The binder covers a surface of a bacterial glutaredoxin domain-containing protein that runs from a tryptophan-bearing loop, past an arginine and a neighbouring loop, to a helix with two aspartates.

Target sequence: MIKSDSKVLIYSTSWCGPCSNAKRLLKEKGIMYVEIDIEEKGMSRGDLFNITGGRTVPQIVVDGETIGGYDNLTDLDSNGLLIS

Starting sequence of the 93-residue minibinder: SNLTIEEAWAEINAEIERAGRALARRRGLTRRLLAASPRLAERFAAELRRELRPRVARRLRAAMEANGARFTEDKVDDQLDFVDFVVRRLRSQ

This is the structural model for those sequences.
Amino acid sequence: MIKSDSKVLIYSTSWCGPCSNAKRLLKEKGIMYVEIDIEEKGMSRGDLFNITGGRTVPQIVVDGETIGGYDNLTDLDSNGLLIS
Amino acid sequence: SNLTIEEAWAEINAEIERAGRALARRRGLTRRLLAASPRLAERFAAELRRELRPRVARRLRAAMEANGARFTEDKVDDQLDFVDFVVRRLRSQ
Repeated sequence: MIKSDSKVLIYSTSWCGPCSNAKRLLKEKGIMYVEIDIEEKGMSRGDLFNITGGRTVPQIVVDGETIGGYDNLTDLDSNGLLIS
Repeated sequence: SNLTIEEAWAEINAEIERAGRALARRRGLTRRLLAASPRLAERFAAELRRELRPRVARRLRAAMEANGARFTEDKVDDQLDFVDFVVRRLRSQ
């Protein structure tokens, strides 16, 4: 479950359609997030994997727990678990 | 043609959806079969990614280069994660 007071972190890059979709969905639900652009931070895909367990973006972390990417976010939404 | 990046992403996602339905038909895979076996769904997703990768790479490269951006293969991997969304929908309706 993701709520309006959850601490949401999204790892992203430029030119990432699924990243754009994930951010749009969170904004539509009124859920605040902090974005970490891995290219701006000089993070490798290996660094991303070590932090989140995934090598692709987006990676969404809620209150310190990685929930996965856009597919995982939409699954939560379809079950009514994105609550503002 | 010189689509906006958002139009290019939408076209790529539509192609992934069509390819997913087409592959399921070719393999005789129904919603019930895909839902009943996570392992079958995983193999289906892997096959779909392999078929789509060169087509998605071509479209994404064209859109990025038309907008002055440098293409990398990592961006293709990111975009192909939409396969997981398509497979989830095929398993559940």

At the start, binder helices 1 and 3 gather around target W15, while helix 4 passes target R45, T56 and V57 and reaches target D71, T74 and D75. Nothing here is measured: structures and outcomes alike are computed predictions.

## Step 1: D78P

D78P greatly weakens predicted binding. Binder D78, in helix 4, forms a salt bridge with target R45 and a hydrogen bond to the backbone of target V57. Proline can replace neither and may distort the helix. The variant has no reliable placement, and the starting design stays.

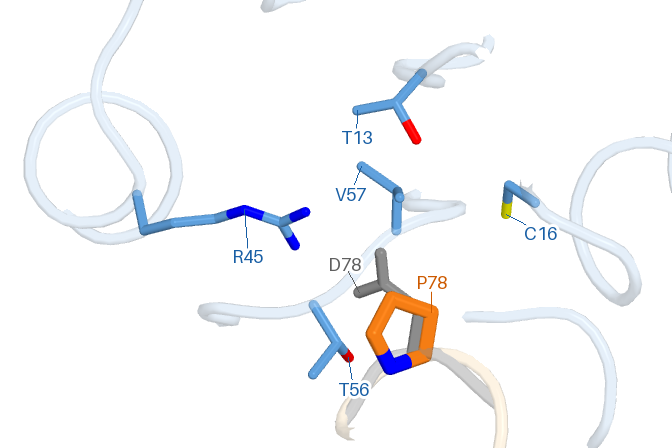
D78P laid onto the earlier design's pose, with the old side chain gray, the new one orange, and target residues including R45 and V57 blue. Each close-up shows one of several predicted models, with close polar atoms joined by dashes; only those that persist from model to model count as bonds in the text.

## Step 2: I5P

I5P is a predicted improvement on the starting design and is carried forward. Both side chains rest against target W15 from helix 1, but with proline, binder L60 and A63 also reach that ring. The compact residue may let helix 3 settle closer.

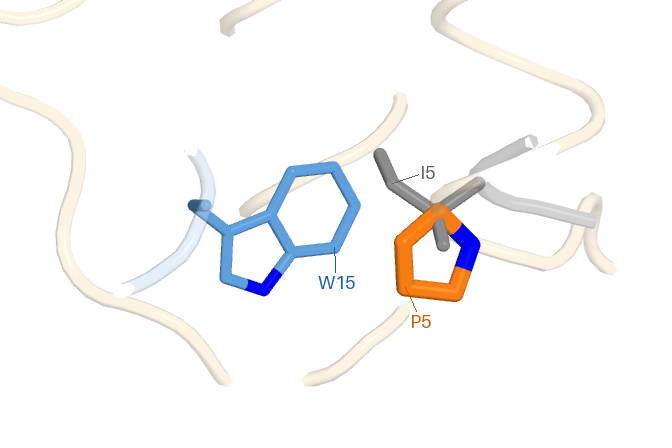
I5P beside target W15.

## Step 3: W9I and M64F

Carrying W9I and M64F, the binder falls far short of the best design so far in modelled binding. In helix 1, isoleucine keeps the tryptophan's contacts with target W15 and G17 but loses C16 and S20. Binder F64, in helix 3, still meets target W15, while binder L60 leaves it and K75 loses a hydrogen bond to target S14. Either substitution could be responsible, and neither is kept.

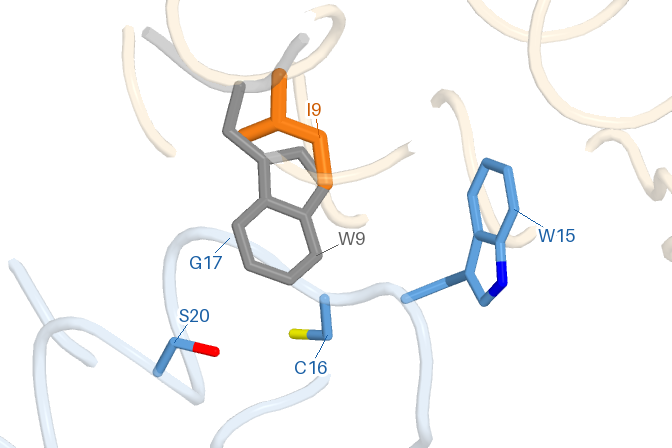
W9I with target W15, C16, G17 and S20.

## Step 4: R88W

The R88W variant is expected to bind less tightly than the best design so far and is set aside. Binder R88, in helix 4, forms salt bridges with target D71 and D75, whereas tryptophan lies against D75 and S78 and hydrogen-bonds to D75. Binder D84 now sits near the like charge of target D71, and binder L60 loses target W15. Removing a positive charge among these acids plausibly contributes.

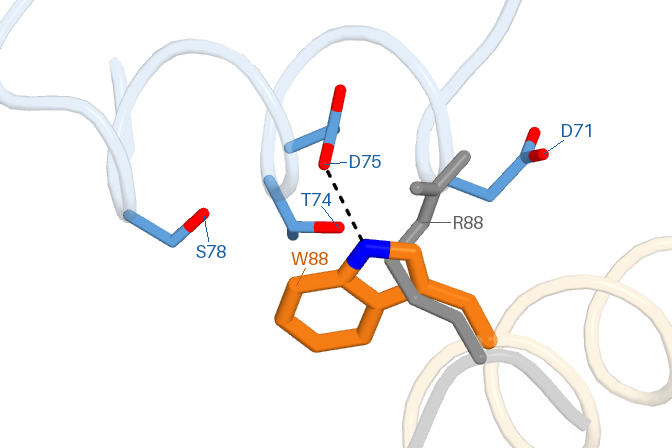
R88W with target D71, T74, D75 and S78.

## Step 5: A8F and M64W

A8F with M64W sharply weakens computed binding, and both are dropped. Binder A8, in helix 1, has no lasting target contact, while M64 lies against target W15. The variant cannot be placed with confidence. Crowding around W15 is possible, though the two effects cannot be separated.

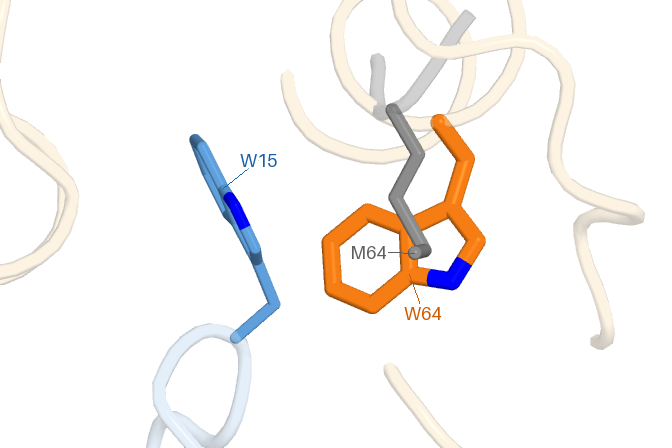
M64W beside target W15.

## Step 6: K75A and R88W

K75A with R88W is a predicted improvement on the best design so far, and both are carried forward. In helix 4, alanine gives up the lysine's hydrogen bonds to target T13 and S14 and its salt bridge with E39, and only grazes target W15. Binder W88 repeats its step 4 contacts and adds target T74, with binder D84 again near target D71. Since R88W alone fares worse, K75A appears to make the difference in this pairing, although its lost contacts do not explain why.

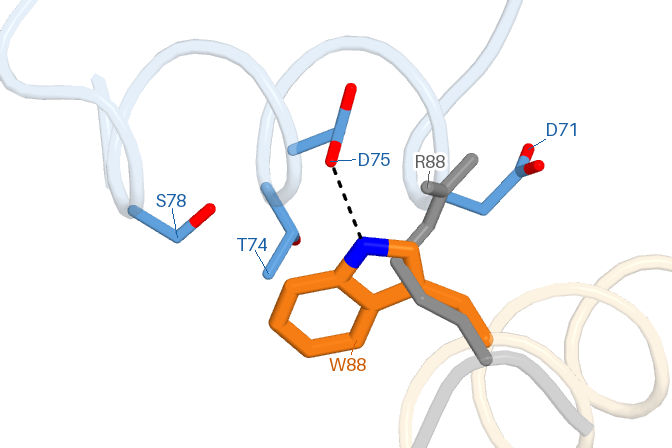
R88W with target D71, T74, D75 and S78.

## Step 7: N13V

With N13V, the binder roughly matches the best design so far in predicted binding, so N13 stays. Valine loses a faint contact between helix 1 and target N21. Binder W9 trades target W15, C16 and S20 for contact with P18 and hydrogen bonds to N21 and the G17 backbone, an exchange that may balance out.

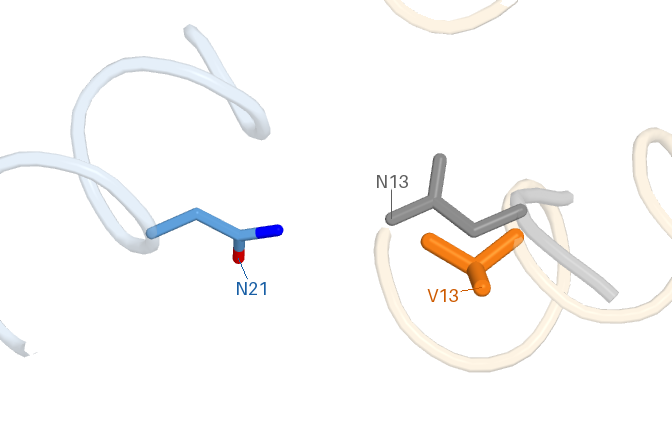
N13V near target N21.

## Step 8: D78E

The D78E variant is expected to bind far less tightly than the best design so far and is discarded. Glutamate keeps the charge, yet no dependable binding arrangement emerges. Its extra methylene probably spoils the geometry that lets aspartate engage both target R45 and the V57 backbone.

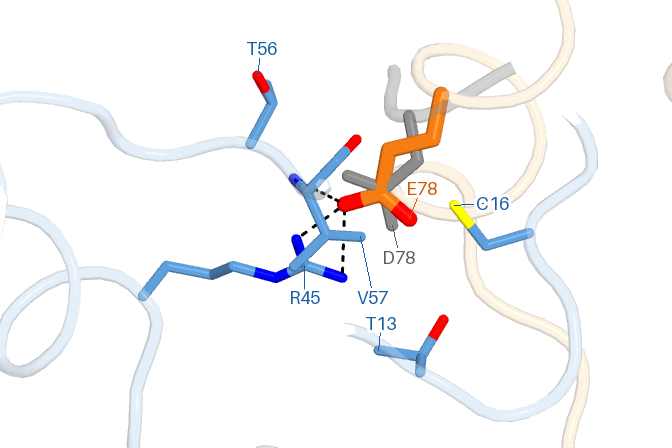
D78E with target R45, T56 and V57.

## Step 9: N13T and M64F

N13T with M64F greatly weakens modelled binding, and neither is kept. Binder T13 has no stable target contact, and F64 still meets target W15, but the binder shifts. Its W9 leaves target W15, C16 and S20 for P18, while its E6 and A8 reach target S20 and W15, respectively. The tolerance of N13V casts suspicion on M64F without isolating it.

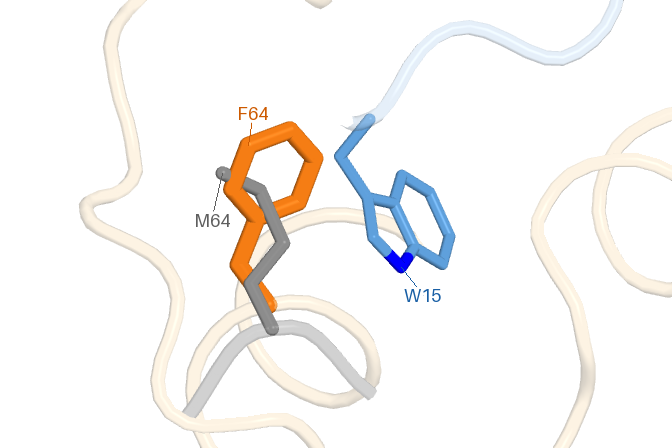
M64F beside target W15.

## Step 10: L60K and D78P

L60K with D78P is a large predicted regression from the best design so far, and both are dropped. Lysine puts a charge where binder L60, in helix 3, meets target W15, and proline again removes the partner of target R45. No trustworthy pose results. Step 1 suggests that D78P could suffice for the loss.

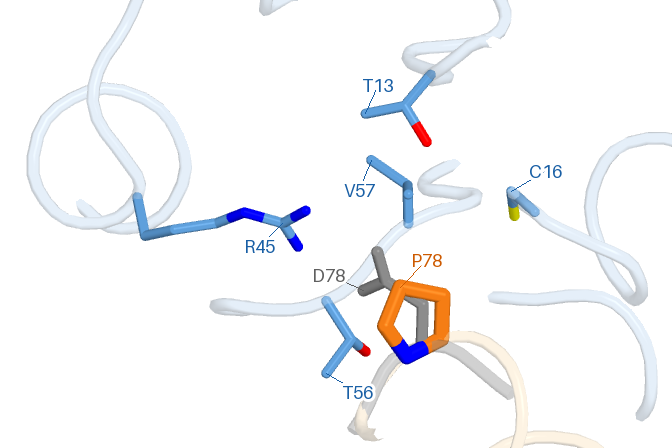
D78P laid onto the earlier design's pose, near target R45, T56 and V57.

## Step 11: D77G and D81T

The binder carrying D77G and D81T outperforms the best design so far in predicted binding, and both are carried forward. In helix 4, position 77 only brushes target T56 before and after, while threonine at 81 stays against T56 without the aspartate's hydrogen bond. Shedding two charges may make this stretch easier to bury, but neither substitution can be credited alone.

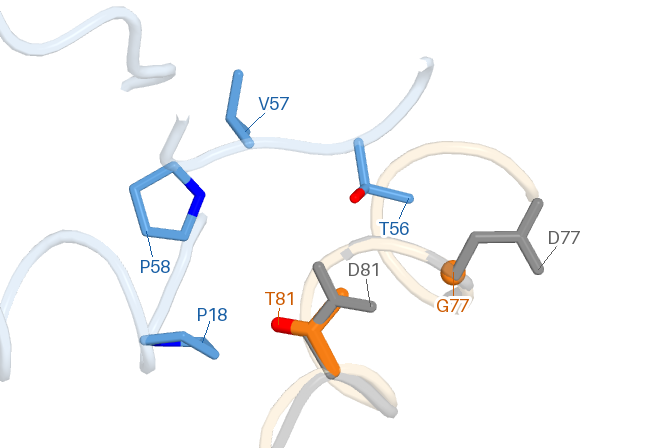
D81T and D77G with target P18, T56, V57 and P58.

## Step 12: D78I and F85M

The variant with D78I and F85M is expected to bind far less tightly than the best design so far and is discarded. Isoleucine cannot make the polar bonds to target R45 and V57, and methionine replaces a helix 4 ring that rests on target Y70 and T74. The binder's placement becomes uncertain. Earlier results make D78I a likely cause, leaving the effect of F85M unknown.

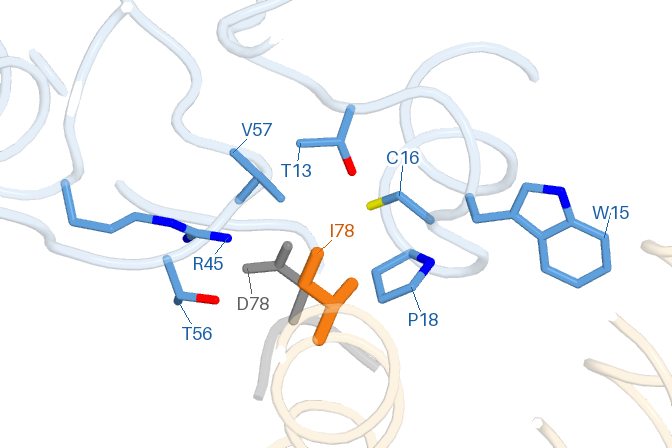
D78I with target R45, T56 and V57.

## Step 13: D74Q

D74Q has essentially no effect on predicted binding, and D74 stays. Glutamine in helix 4 still lies against target R45 but loses the salt bridge. That bridge seems dispensable, perhaps because binder D78 also pairs with the arginine.

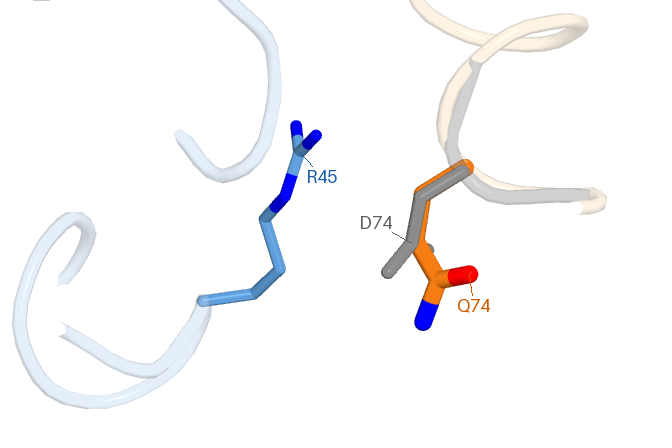
D74Q beside target R45.

## Step 14: D78E and Q79V

D78E with Q79V marks a steep computed regression from the best design so far, and neither is kept. Binder Q79, in helix 4, only skims target G17 and P18. As with D78E alone, no convincing pose is found, so valine apparently does not compensate for lengthening the acid that faces target R45.

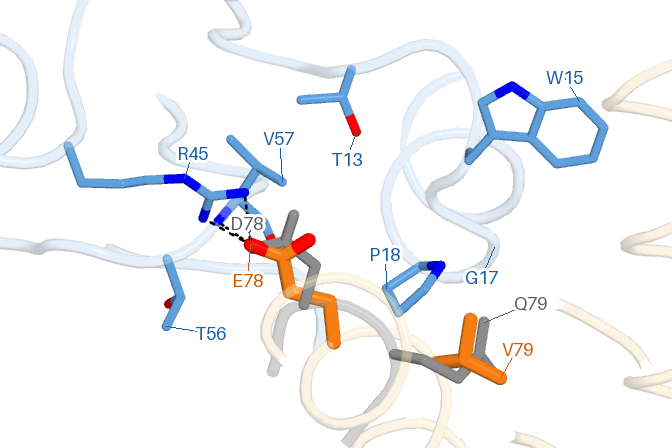
D78E and Q79V with target G17, P18, R45 and V57.

## Step 15: L60F

With L60F, the binder underperforms the best design so far in modelled binding, so leucine stays. Both side chains meet target W15, and the contacts do not explain the loss. The larger, flat ring may simply fit less well.

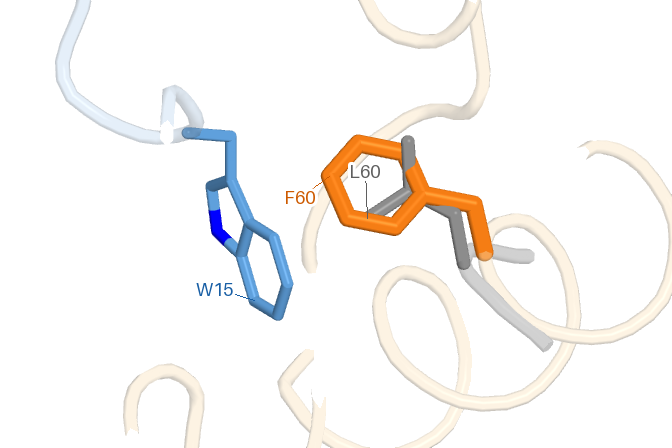
L60F beside target W15.

## Step 16: A75M and F85S

The variant with A75M and F85S is predicted to bind much less tightly than the best design so far and is dropped. Binder position 75 swaps a marginal contact with target W15 for one with E39. Serine only grazes target Y70 and D71, where phenylalanine covers Y70 and T74, and binder W88 also loses T74. Reduced packing is a plausible cause, though A75M may contribute.

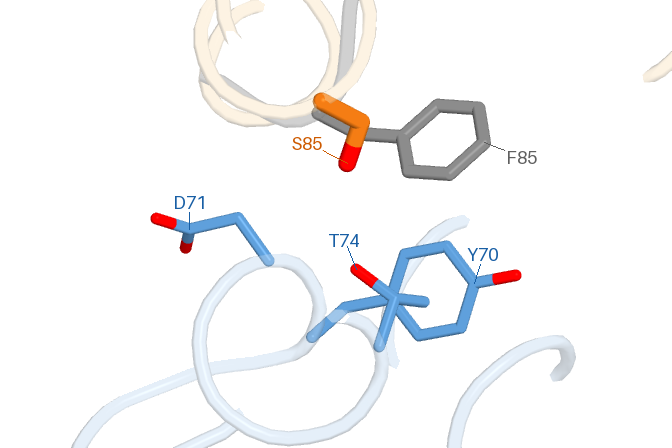
F85S with target Y70, D71 and T74.

## Step 17: N13S

N13S leaves predicted binding about the same and is not adopted. As with valine, the faint contact with target N21 disappears, and binder W9 leaves target W15, C16 and S20 to meet P18 and hydrogen-bond to G17 and N21. The two arrangements appear comparable.

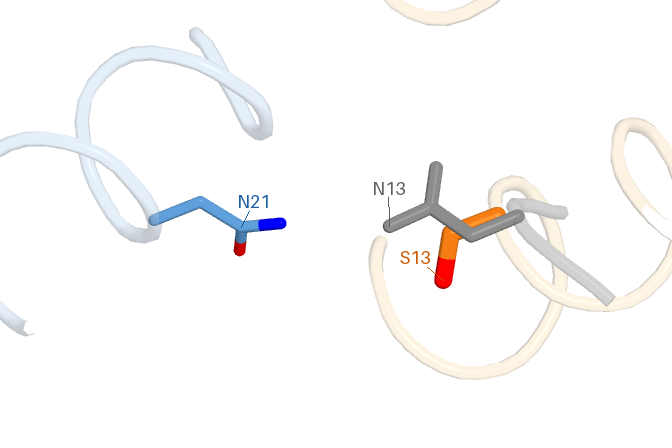
N13S near target N21.

The best design overall comes from step 11. It carries I5P, K75A, D77G, D81T and R88W, has a confidently modelled interface, and is predicted to bind far better than the start.

Final sequence: SNLTPEEAWAEINAEIERAGRALARRRGLTRRLLAASPRLAERFAAELRRELRPRVARRLRAAMEANGARFTEDAVGDQLTFVDFVVWRLRSQ

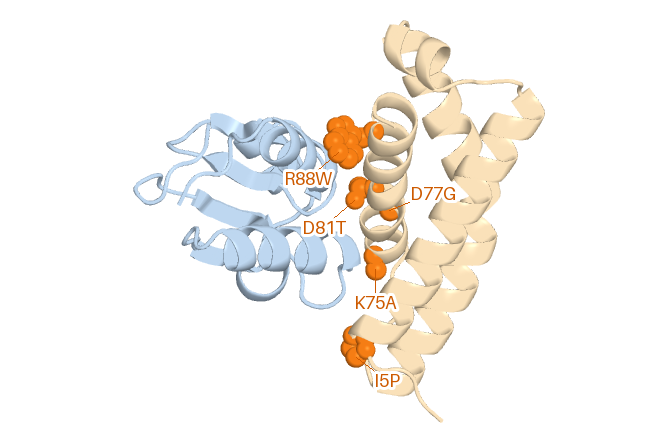
The final complex, with the target pale blue, the binder pale orange, and side chains that differ from the start as orange spheres.

The predictions favor a binder that surrounds target W15, here with P5, W9, L60, A63, M64, N67 and A69. Extra bulk there is best avoided: L60F fares worse, as does every variant with an aromatic at binder position 64, though always alongside another substitution. Facing target R45 and the V57 backbone, they favor aspartate at binder position 78, where every replacement tried, even glutamate, comes with a large loss.

Along the target's Y70 to S78 helix, the favored design uses aromatic F85 and W88, the latter only in company with A75. Uncharged G77 and T81 are favored as a pair beside target T56, while binder positions 13 and 74 tolerate the single substitutions tried. Several peripheral polar bonds can go, but those of binder D78 should be preserved.